# Substitutions in a nanobody directed at a TlpA family protein

The surface covered by this nanobody lies on a TlpA disulfide reductase family protein from Mycobacteriales. It consists mostly of loops, with short stretches of helix and strand, and combines a hydrophobic patch with an arginine and several accessible backbone groups. All structures and binding effects described here came from computation rather than measurement.

Target sequence: MPTLSGVMARCLGSSQPVDVGAAVAGAPTLLNLWASWCAPCREEMPVLDAYTDTPGAVRVIGVDVRDRPSSAAALVRDLNIGYPSFTDADAVAGALRAPQLLPLSYLVDTDGSVRRLPMQVLRDVDEVTETVAAALGERQRP

Starting nanobody: QVQLVESGGGLVQVGGSLRLSCVVSGSVSGVFFMGWYRQAPGKRREMVADIFFFGTTSYAGSVKGRFTISRDNAKKTSYLQMNNVKPEDTGVYYCRLLSSKDYWGQGTQVTVSS

Predicted starting complex, target first:
């Protein structure tokens, strides 16, 4: 099974690559694919940021794709996003076999199983919570 | 050479509090997150809390609201404040630091007694 293990990406603010599989291990993780030029992504990211403060929120990591790292960093600063993102991370999208649409969100469970969430822009924290809970409730158990 | 050394484990009463510390020795650049993980006897190691480089935190649902992760970058230390502990919190608590390499401490035992 292709996995995120061995897929390397740099995070915004760091020159050091990180193994993405290691980053998502140990807990359910929401991977959000985005780009600074993507208007719906810019609407969704503050919602995901607020979600990270809710009880029961899963770990959130952004995946900046088809973008310039400087533009991505500027957007994260402008939106005051607190959760981390991988930058220049097309390799992650490739490993996920992601379609060329943005935004996309994937739930990676502790066993490495991956689910793409519905391809709708997540509009508020309750929607994120319900969508993540539904994906976990399908009981794809590790 | 990088080492993570946990301290602060021990026996704690149900409903009590305990603070774990993890000191990083050596130089590490490009830290993605530091975290605390735990393993109960016969169970898999599970995430308790992560703190990302810029301060955002993530918690296991079972501990959110009771435990708080923090860190002091100047001291190269992360902390796990454990409040209102329950018997299911018993286990070995490991400090983790993820950068270009995945570093783990040797663990510190926490035992919750009634």
């Amino acid at each position: 099974m292709p996995t995120l293990s061995g897929v390397m990406a740099r995070c915004l603010g760091s020159s050091q690559p990180v193994d993405v599989g290691a980053a998502v291990a140990g807990a359910p993780t929401l991977l959000n694919l985005w780009a600074s030029w993507c208007a719906p992504c810019r609407e969704e990211m503050p919602v995901l940021d607020a979600y990270t403060d809710t009880p029961g929120a899963v770990r959130v990591i952004g995946v900046d794709v088809r973008d310039r790292p400087s533009s991505a960093a500027a957007l994260v600063r402008d939106l005051n996003i607190g959760y981390p993102s991988f930058t220049d991370a097309d390799a992650v999208a490739g490993a996920l076999r992601a379609p060329q649409l943005l935004p996309l969100s994937y739930l990676v469970d502790t066993d490495g199983s991956v689910r793409r969430l519905p391809m709708q822009v997540l509009r508020d924290v309750d929607e994120v919570t319900e969508t993540v809970a539904a994906a976990l409730g399908e009981r794809q158990r590790p | 050479q990088v080492q993570l050394v946990e301290s602060g484990g021990g026996l704690v009463q149900v409903g009590g509090s305990l603070r774990l510390s993890c000191v990083v020795s050596g130089s590490v650049s490009g830290v993605f997150f530091m975290g605390w993980y735990r393993q109960a006897p016969g169970k898999r190691r599970e995430m308790v809390a992560d703190i990302f480089f810029f301060g955002t935190t993530s918690y296991a649902g079972s501990v959110k609201g009771r435990f708080t992760i923090s860190r002091d970058n100047a001291k190269k230390t992360s902390y796990l404040q454990m409040n209102n502990v329950k018997p299911e919190d018993t286990g070995v608590y490991y400090c983790r630091l993820l950068s270009s390499k995945d570093y783990w401490g040797q663990g510190t035992q926490v035992t919750v007694s009634s």

Residues are numbered sequentially along each chain, not by an antibody scheme. Each candidate carried one substitution and was compared with the running best, initially the starting nanobody.

## Ser58 to Asp

Binder Ser58, in CDR2, rested against target Arg59. The Asp variant was predicted to bind far more weakly. No reliable pose emerged, although the arginine offered an opposite charge. A carboxylate may have been costly to bury here, particularly with binder Asp50 already engaging that arginine.

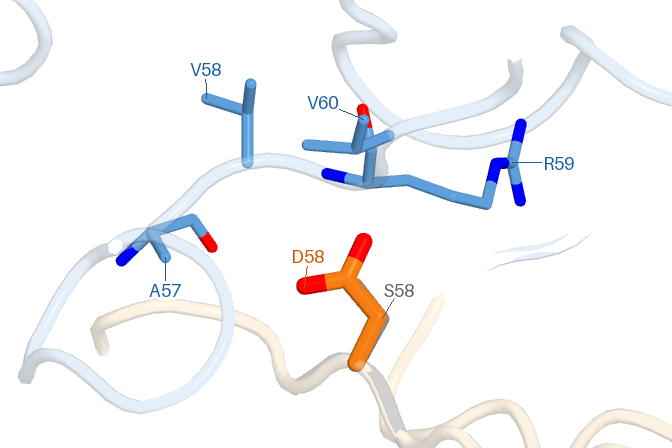
Ser58 to Asp, overlaid on the earlier pose, with the old side chain gray, the new one orange and target Ala57, Val58, Arg59 and Val60 blue. Only one of the repeated predictions is pictured each time, with dashes for its possible hydrogen bonds; some don't hold up in repeat predictions, and the text doesn't count them.

## Thr56 to Leu

Thr56, in CDR2, lay against target Gly82 and Tyr83 and hydrogen-bonded to their backbone. With Leu in place, predicted binding fell. The candidate could not be placed confidently; leucine probably gave up the hydrogen bonds without supplying any polar contact in return.

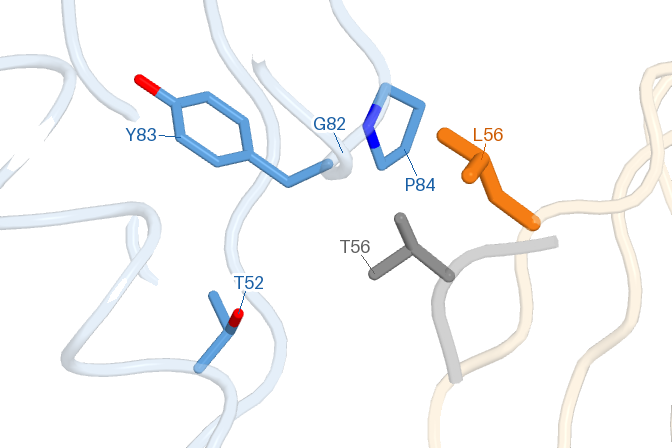
Thr56 to Leu, with target Thr52, Gly82, Tyr83 and Pro84.

## Leu98 to Asp

Leu98, in CDR3, covered target Val18, Ala22 and Ala23. Substituting Asp appeared to hurt modelled binding severely. The pose became uncertain, plausibly because these nonpolar side chains could not compensate a carboxylate for the water it would lose.

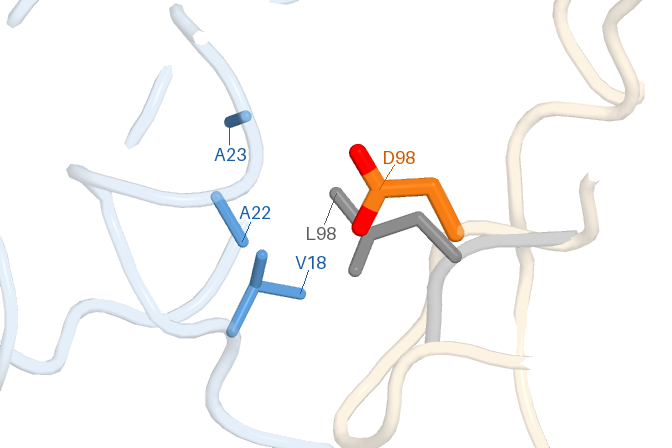
Leu98 to Asp, overlaid on the earlier pose, with target Val18, Ala22 and Ala23.

## Asp50 to Asn

Asp50, in CDR2, formed a salt bridge with target Arg59. The Asn variant was expected to bind much worse. It yielded no dependable complex. Since asparagine keeps roughly the shape of aspartate while removing its charge, the charge was probably what mattered.

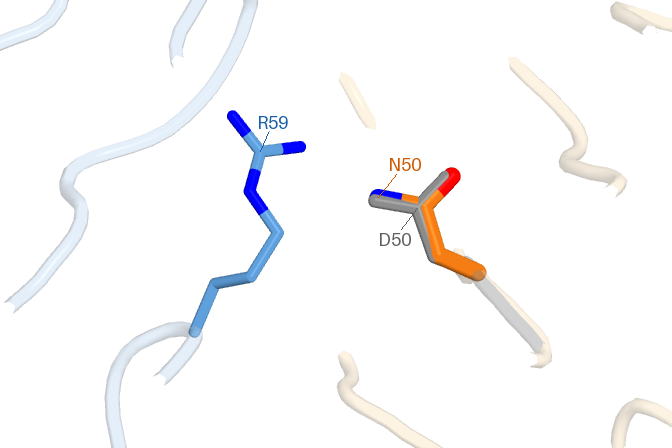
Asp50 to Asn, overlaid on the earlier pose, with target Arg59.

## Phe32 to Ile

Phe32, in CDR1, occupied the hydrophobic patch formed by target Cys11, Val18, Ala23, Ile61, Pro84 and Phe86. With Ile there, computed binding declined. No convincing pose was found, suggesting that a smaller, branched side chain could not span the patch as the ring had.

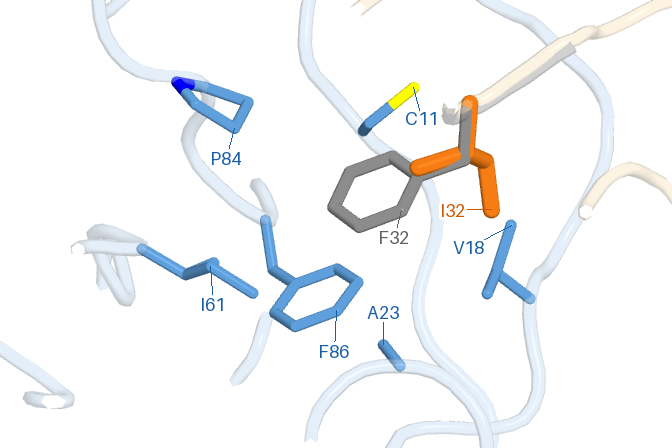
Phe32 to Ile, overlaid on the earlier pose, with target Cys11, Val18, Ala23, Ile61, Pro84 and Phe86.

## Thr56 to Lys

Binder Thr56, still hydrogen-bonded to the backbone of target Gly82 and Tyr83, was next replaced by Lys. This seemed to help predicted binding greatly, and the candidate became the running best. Lys56 stayed against target Gly82, formed salt bridges with Asp49 and Asp53, and hydrogen-bonded to Thr52. Reaching this acidic area with a long, positive side chain probably outweighed the loss of the threonine's hydrogen bonds and of one between binder Lys64 and the backbone of target Thr54.

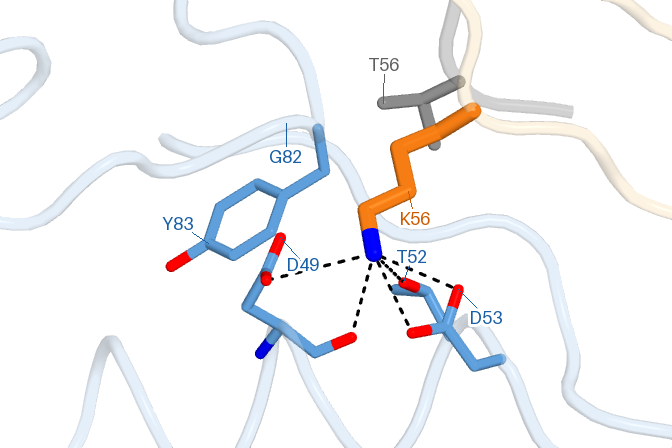
Thr56 to Lys, with target Asp49, Thr52, Asp53, Gly82 and Tyr83.

## Leu98 to Ile

Binder Leu98, in contact with target Val18, Ala22 and Ala23, was exchanged for its isomer. The Ile variant was predicted to bind far worse. Its placement was unreliable. Hydrophobicity alone was apparently insufficient, and branching nearer the backbone may have spoiled the fit.

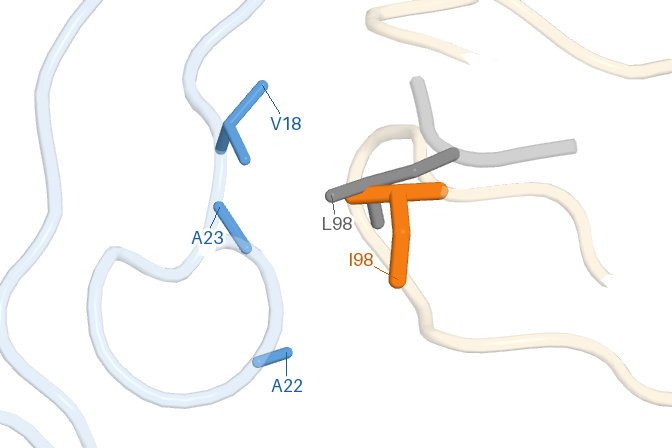
Leu98 to Ile, with target Val18, Ala22 and Ala23.

## Ser100 to Glu

Ser100, in CDR3, only grazed target Gln16 and Pro17. With Glu in place, predicted binding rose, and the substitution joined Lys56 in the running best. Glu100 itself merely brushed Gln16, so its own contacts did not explain the gain. Elsewhere, binder Phe53 settled against target Cys11 and Gly13, and binder Phe54 against Pro84, while Lys56 lost its bridge to target Asp49 and Leu98 its contact with target Val18.

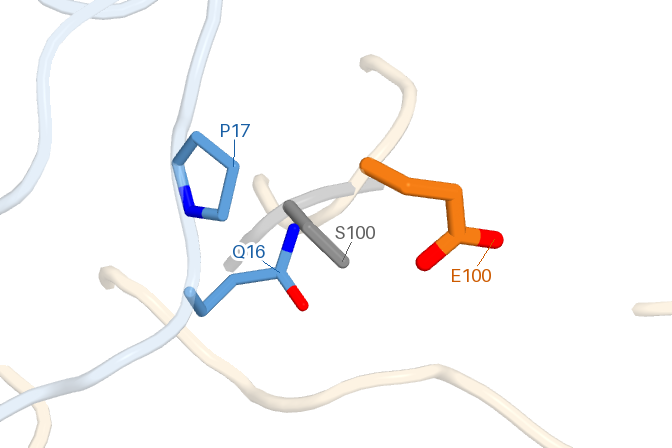
Ser100 to Glu, with target Gln16 and Pro17.

## Phe32 to Ile, alongside Lys56 and Glu100

In the running best, binder Phe32 touched target Cys11, Val18, Ala23, Ile61 and Phe86. Here Ile appeared to weaken computed binding sharply. Again there was no trustworthy pose, implying that the two retained substitutions had not relieved the dependence on the ring.

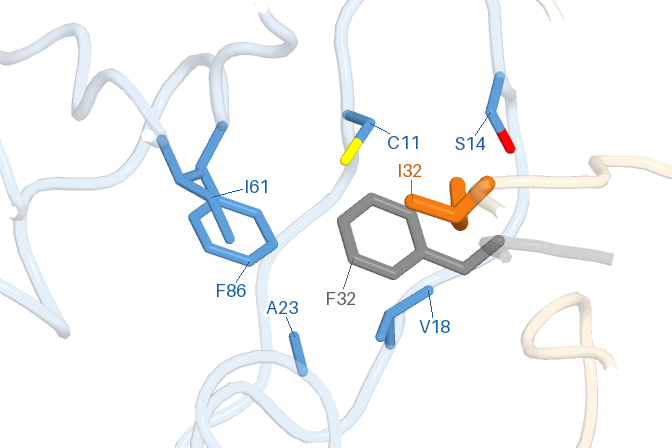
Phe32 to Ile, with target Cys11, Ser14, Val18, Ala23, Ile61 and Phe86.

## Phe54 to Arg

Phe54, in CDR2, leaned on target Pro84. The Arg variant was modelled as a weaker binder. Arg54 found no steady partner, and neighbouring Phe53 lost target Cys11 and Gly13. The loss of this aromatic packing probably outweighed the restored contacts of binder Lys56 with target Asp49 and binder Leu98 with target Val18.

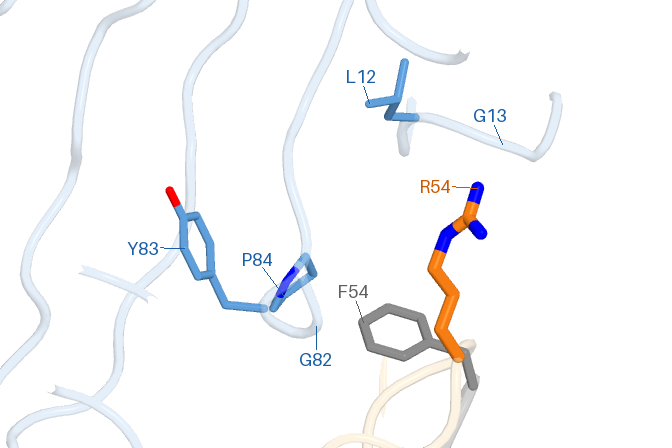
Phe54 to Arg, with target Leu12, Gly13, Gly82, Tyr83 and Pro84.

## Tyr59 to Phe

Tyr59, in CDR2, made only glancing contact with target Gly56 and Ala57. With Phe in place, predicted binding stayed about level, and the running best was unchanged. Phe59 skimmed Ala57, and binder Lys64 regained its hydrogen bond to the backbone of target Thr54. The tyrosine hydroxyl apparently contributed little.

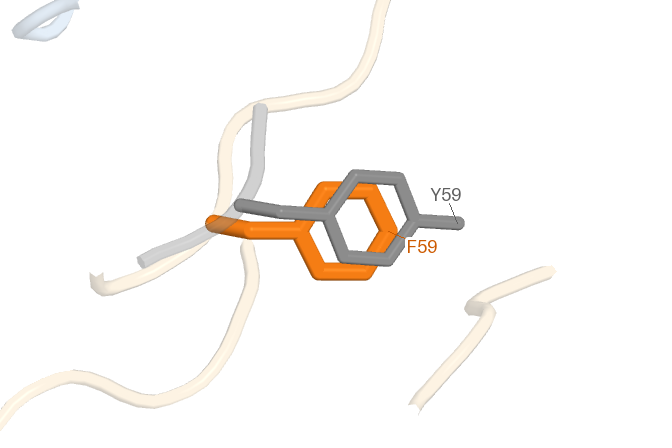
Tyr59 to Phe, with no target residue near enough to be drawn.

## Glu100 to Arg

Binder Glu100 scarcely reached target Gln16. Reversing its charge with Arg seemed to hurt predicted binding. Arg100 lay against target Pro17, while binder Lys56 and Ser58 regained target Asp49 and Arg59, respectively. However, binder Phe54 lost target Pro84, and binder Asp102 lost target Ala22. Position 100 may therefore have acted indirectly, through the seating of the loops.

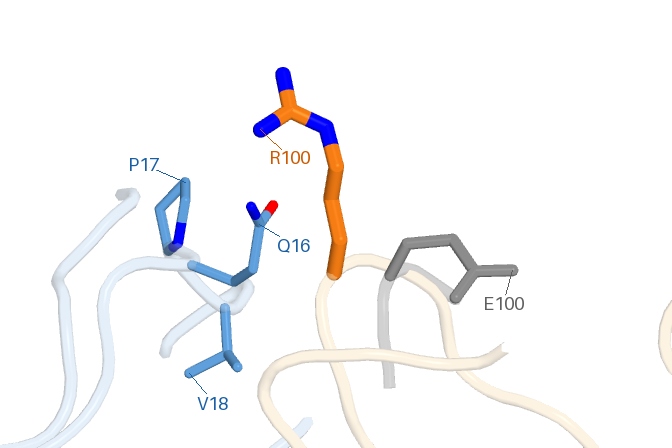
Glu100 to Arg, with target Gln16, Pro17 and Val18.

## Asp102 to Met

Asp102, in CDR3, sat against Ala22 in a target helix. The Met variant was expected to bind far more weakly. No pose could be assigned with confidence. That modest contact hardly explained the loss, although aspartate may have helped to hold CDR3 in shape.

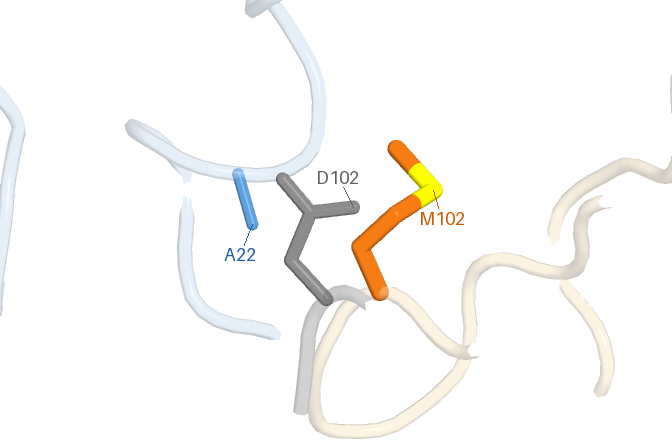
Asp102 to Met, with target Ala22.

## Ser58 to Phe

By this stage, binder Ser58 only brushed target Ala57 and Arg59. With Phe in place, predicted binding rose markedly, and the candidate became the running best. The ring packed against target Thr52, Arg59, Val60 and Pro84, probably filling space that serine had left open. Hydrogen bonds also appeared from binder Ser29 and the Gly30 backbone to target Gln16, and from binder Lys64 to the backbone of target Thr54.

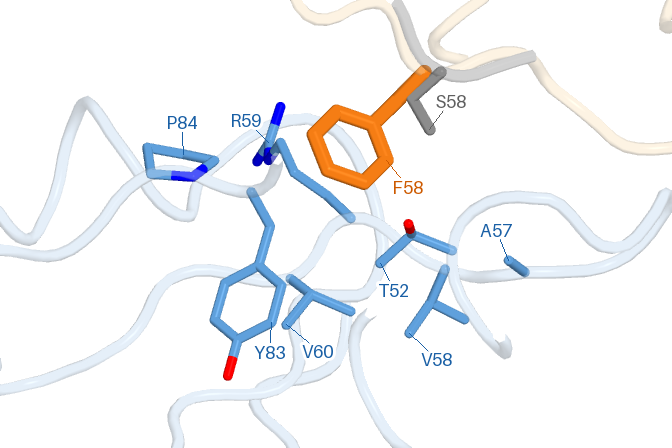
Ser58 to Phe, with target Thr52, Ala57, Val58, Arg59, Val60, Tyr83 and Pro84.

## Gly30 to Asn

Gly30, in CDR1, hydrogen-bonded through its backbone to target Gln16. Asn appeared roughly neutral for modelled binding and was not retained. Asn30 bonded to target Ser15 instead, while binder Phe32 gained contact with target Ala23 and binder Phe54 with target Tyr83. One polar contact seems to have been traded for another of similar value.

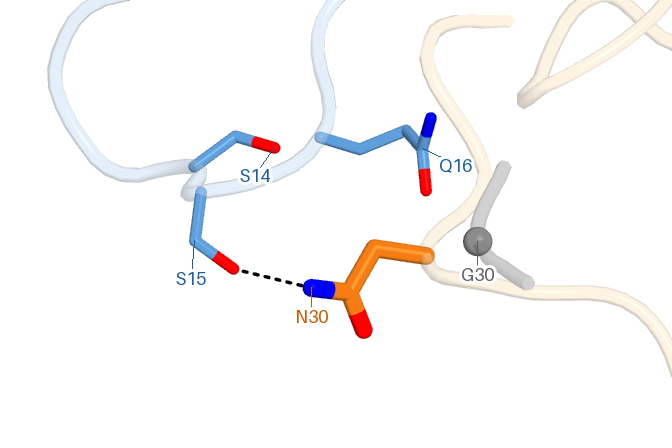
Gly30 to Asn, with target Ser14, Ser15 and Gln16.

## Thr56 to Lys, Ser58 to Phe and Ser100 to Glu together

The best design overall carried these three substitutions. It had a confidently modelled interface and was predicted to bind far better than the starting nanobody.

Final sequence: QVQLVESGGGLVQVGGSLRLSCVVSGSVSGVFFMGWYRQAPGKRREMVADIFFFGKTFYAGSVKGRFTISRDNAKKTSYLQMNNVKPEDTGVYYCRLLSEKDYWGQGTQVTVSS

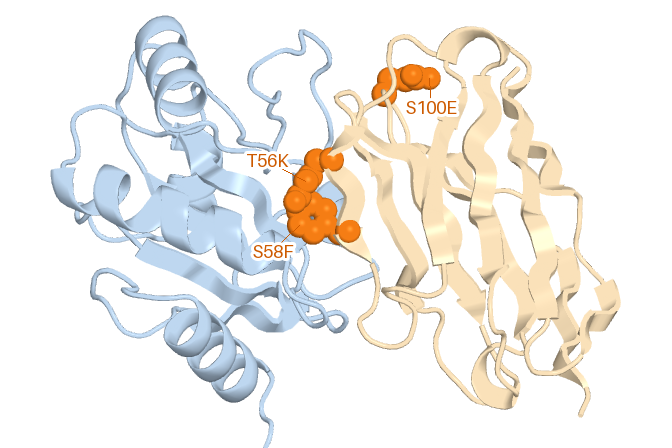
The whole final complex, with the target pale blue, the binder pale orange and the side chains that differ from the start as orange spheres.

The predictions favored well-fitted hydrophobic side chains on the binder: Phe32 on the patch around target Cys11, Val18 and Phe86, Leu98 against target Val18, Ala22 and Ala23, Phe58 beside target Arg59 and Val60, and Phe54 on target Pro84. They also favored complementary charges, with binder Asp50 facing target Arg59 and binder Lys56 reaching target Asp53. In CDR3, Glu100 and Asp102 were preferred for less evident reasons, whereas binder positions 30 and 59 tolerated the substitutions tried.

The changes to avoid, on these predictions, were isoleucine at binder position 32 or 98, aspartate at 58 or 98, arginine at 54 or 100, leucine at 56, methionine at 102 and loss of the negative charge at 50.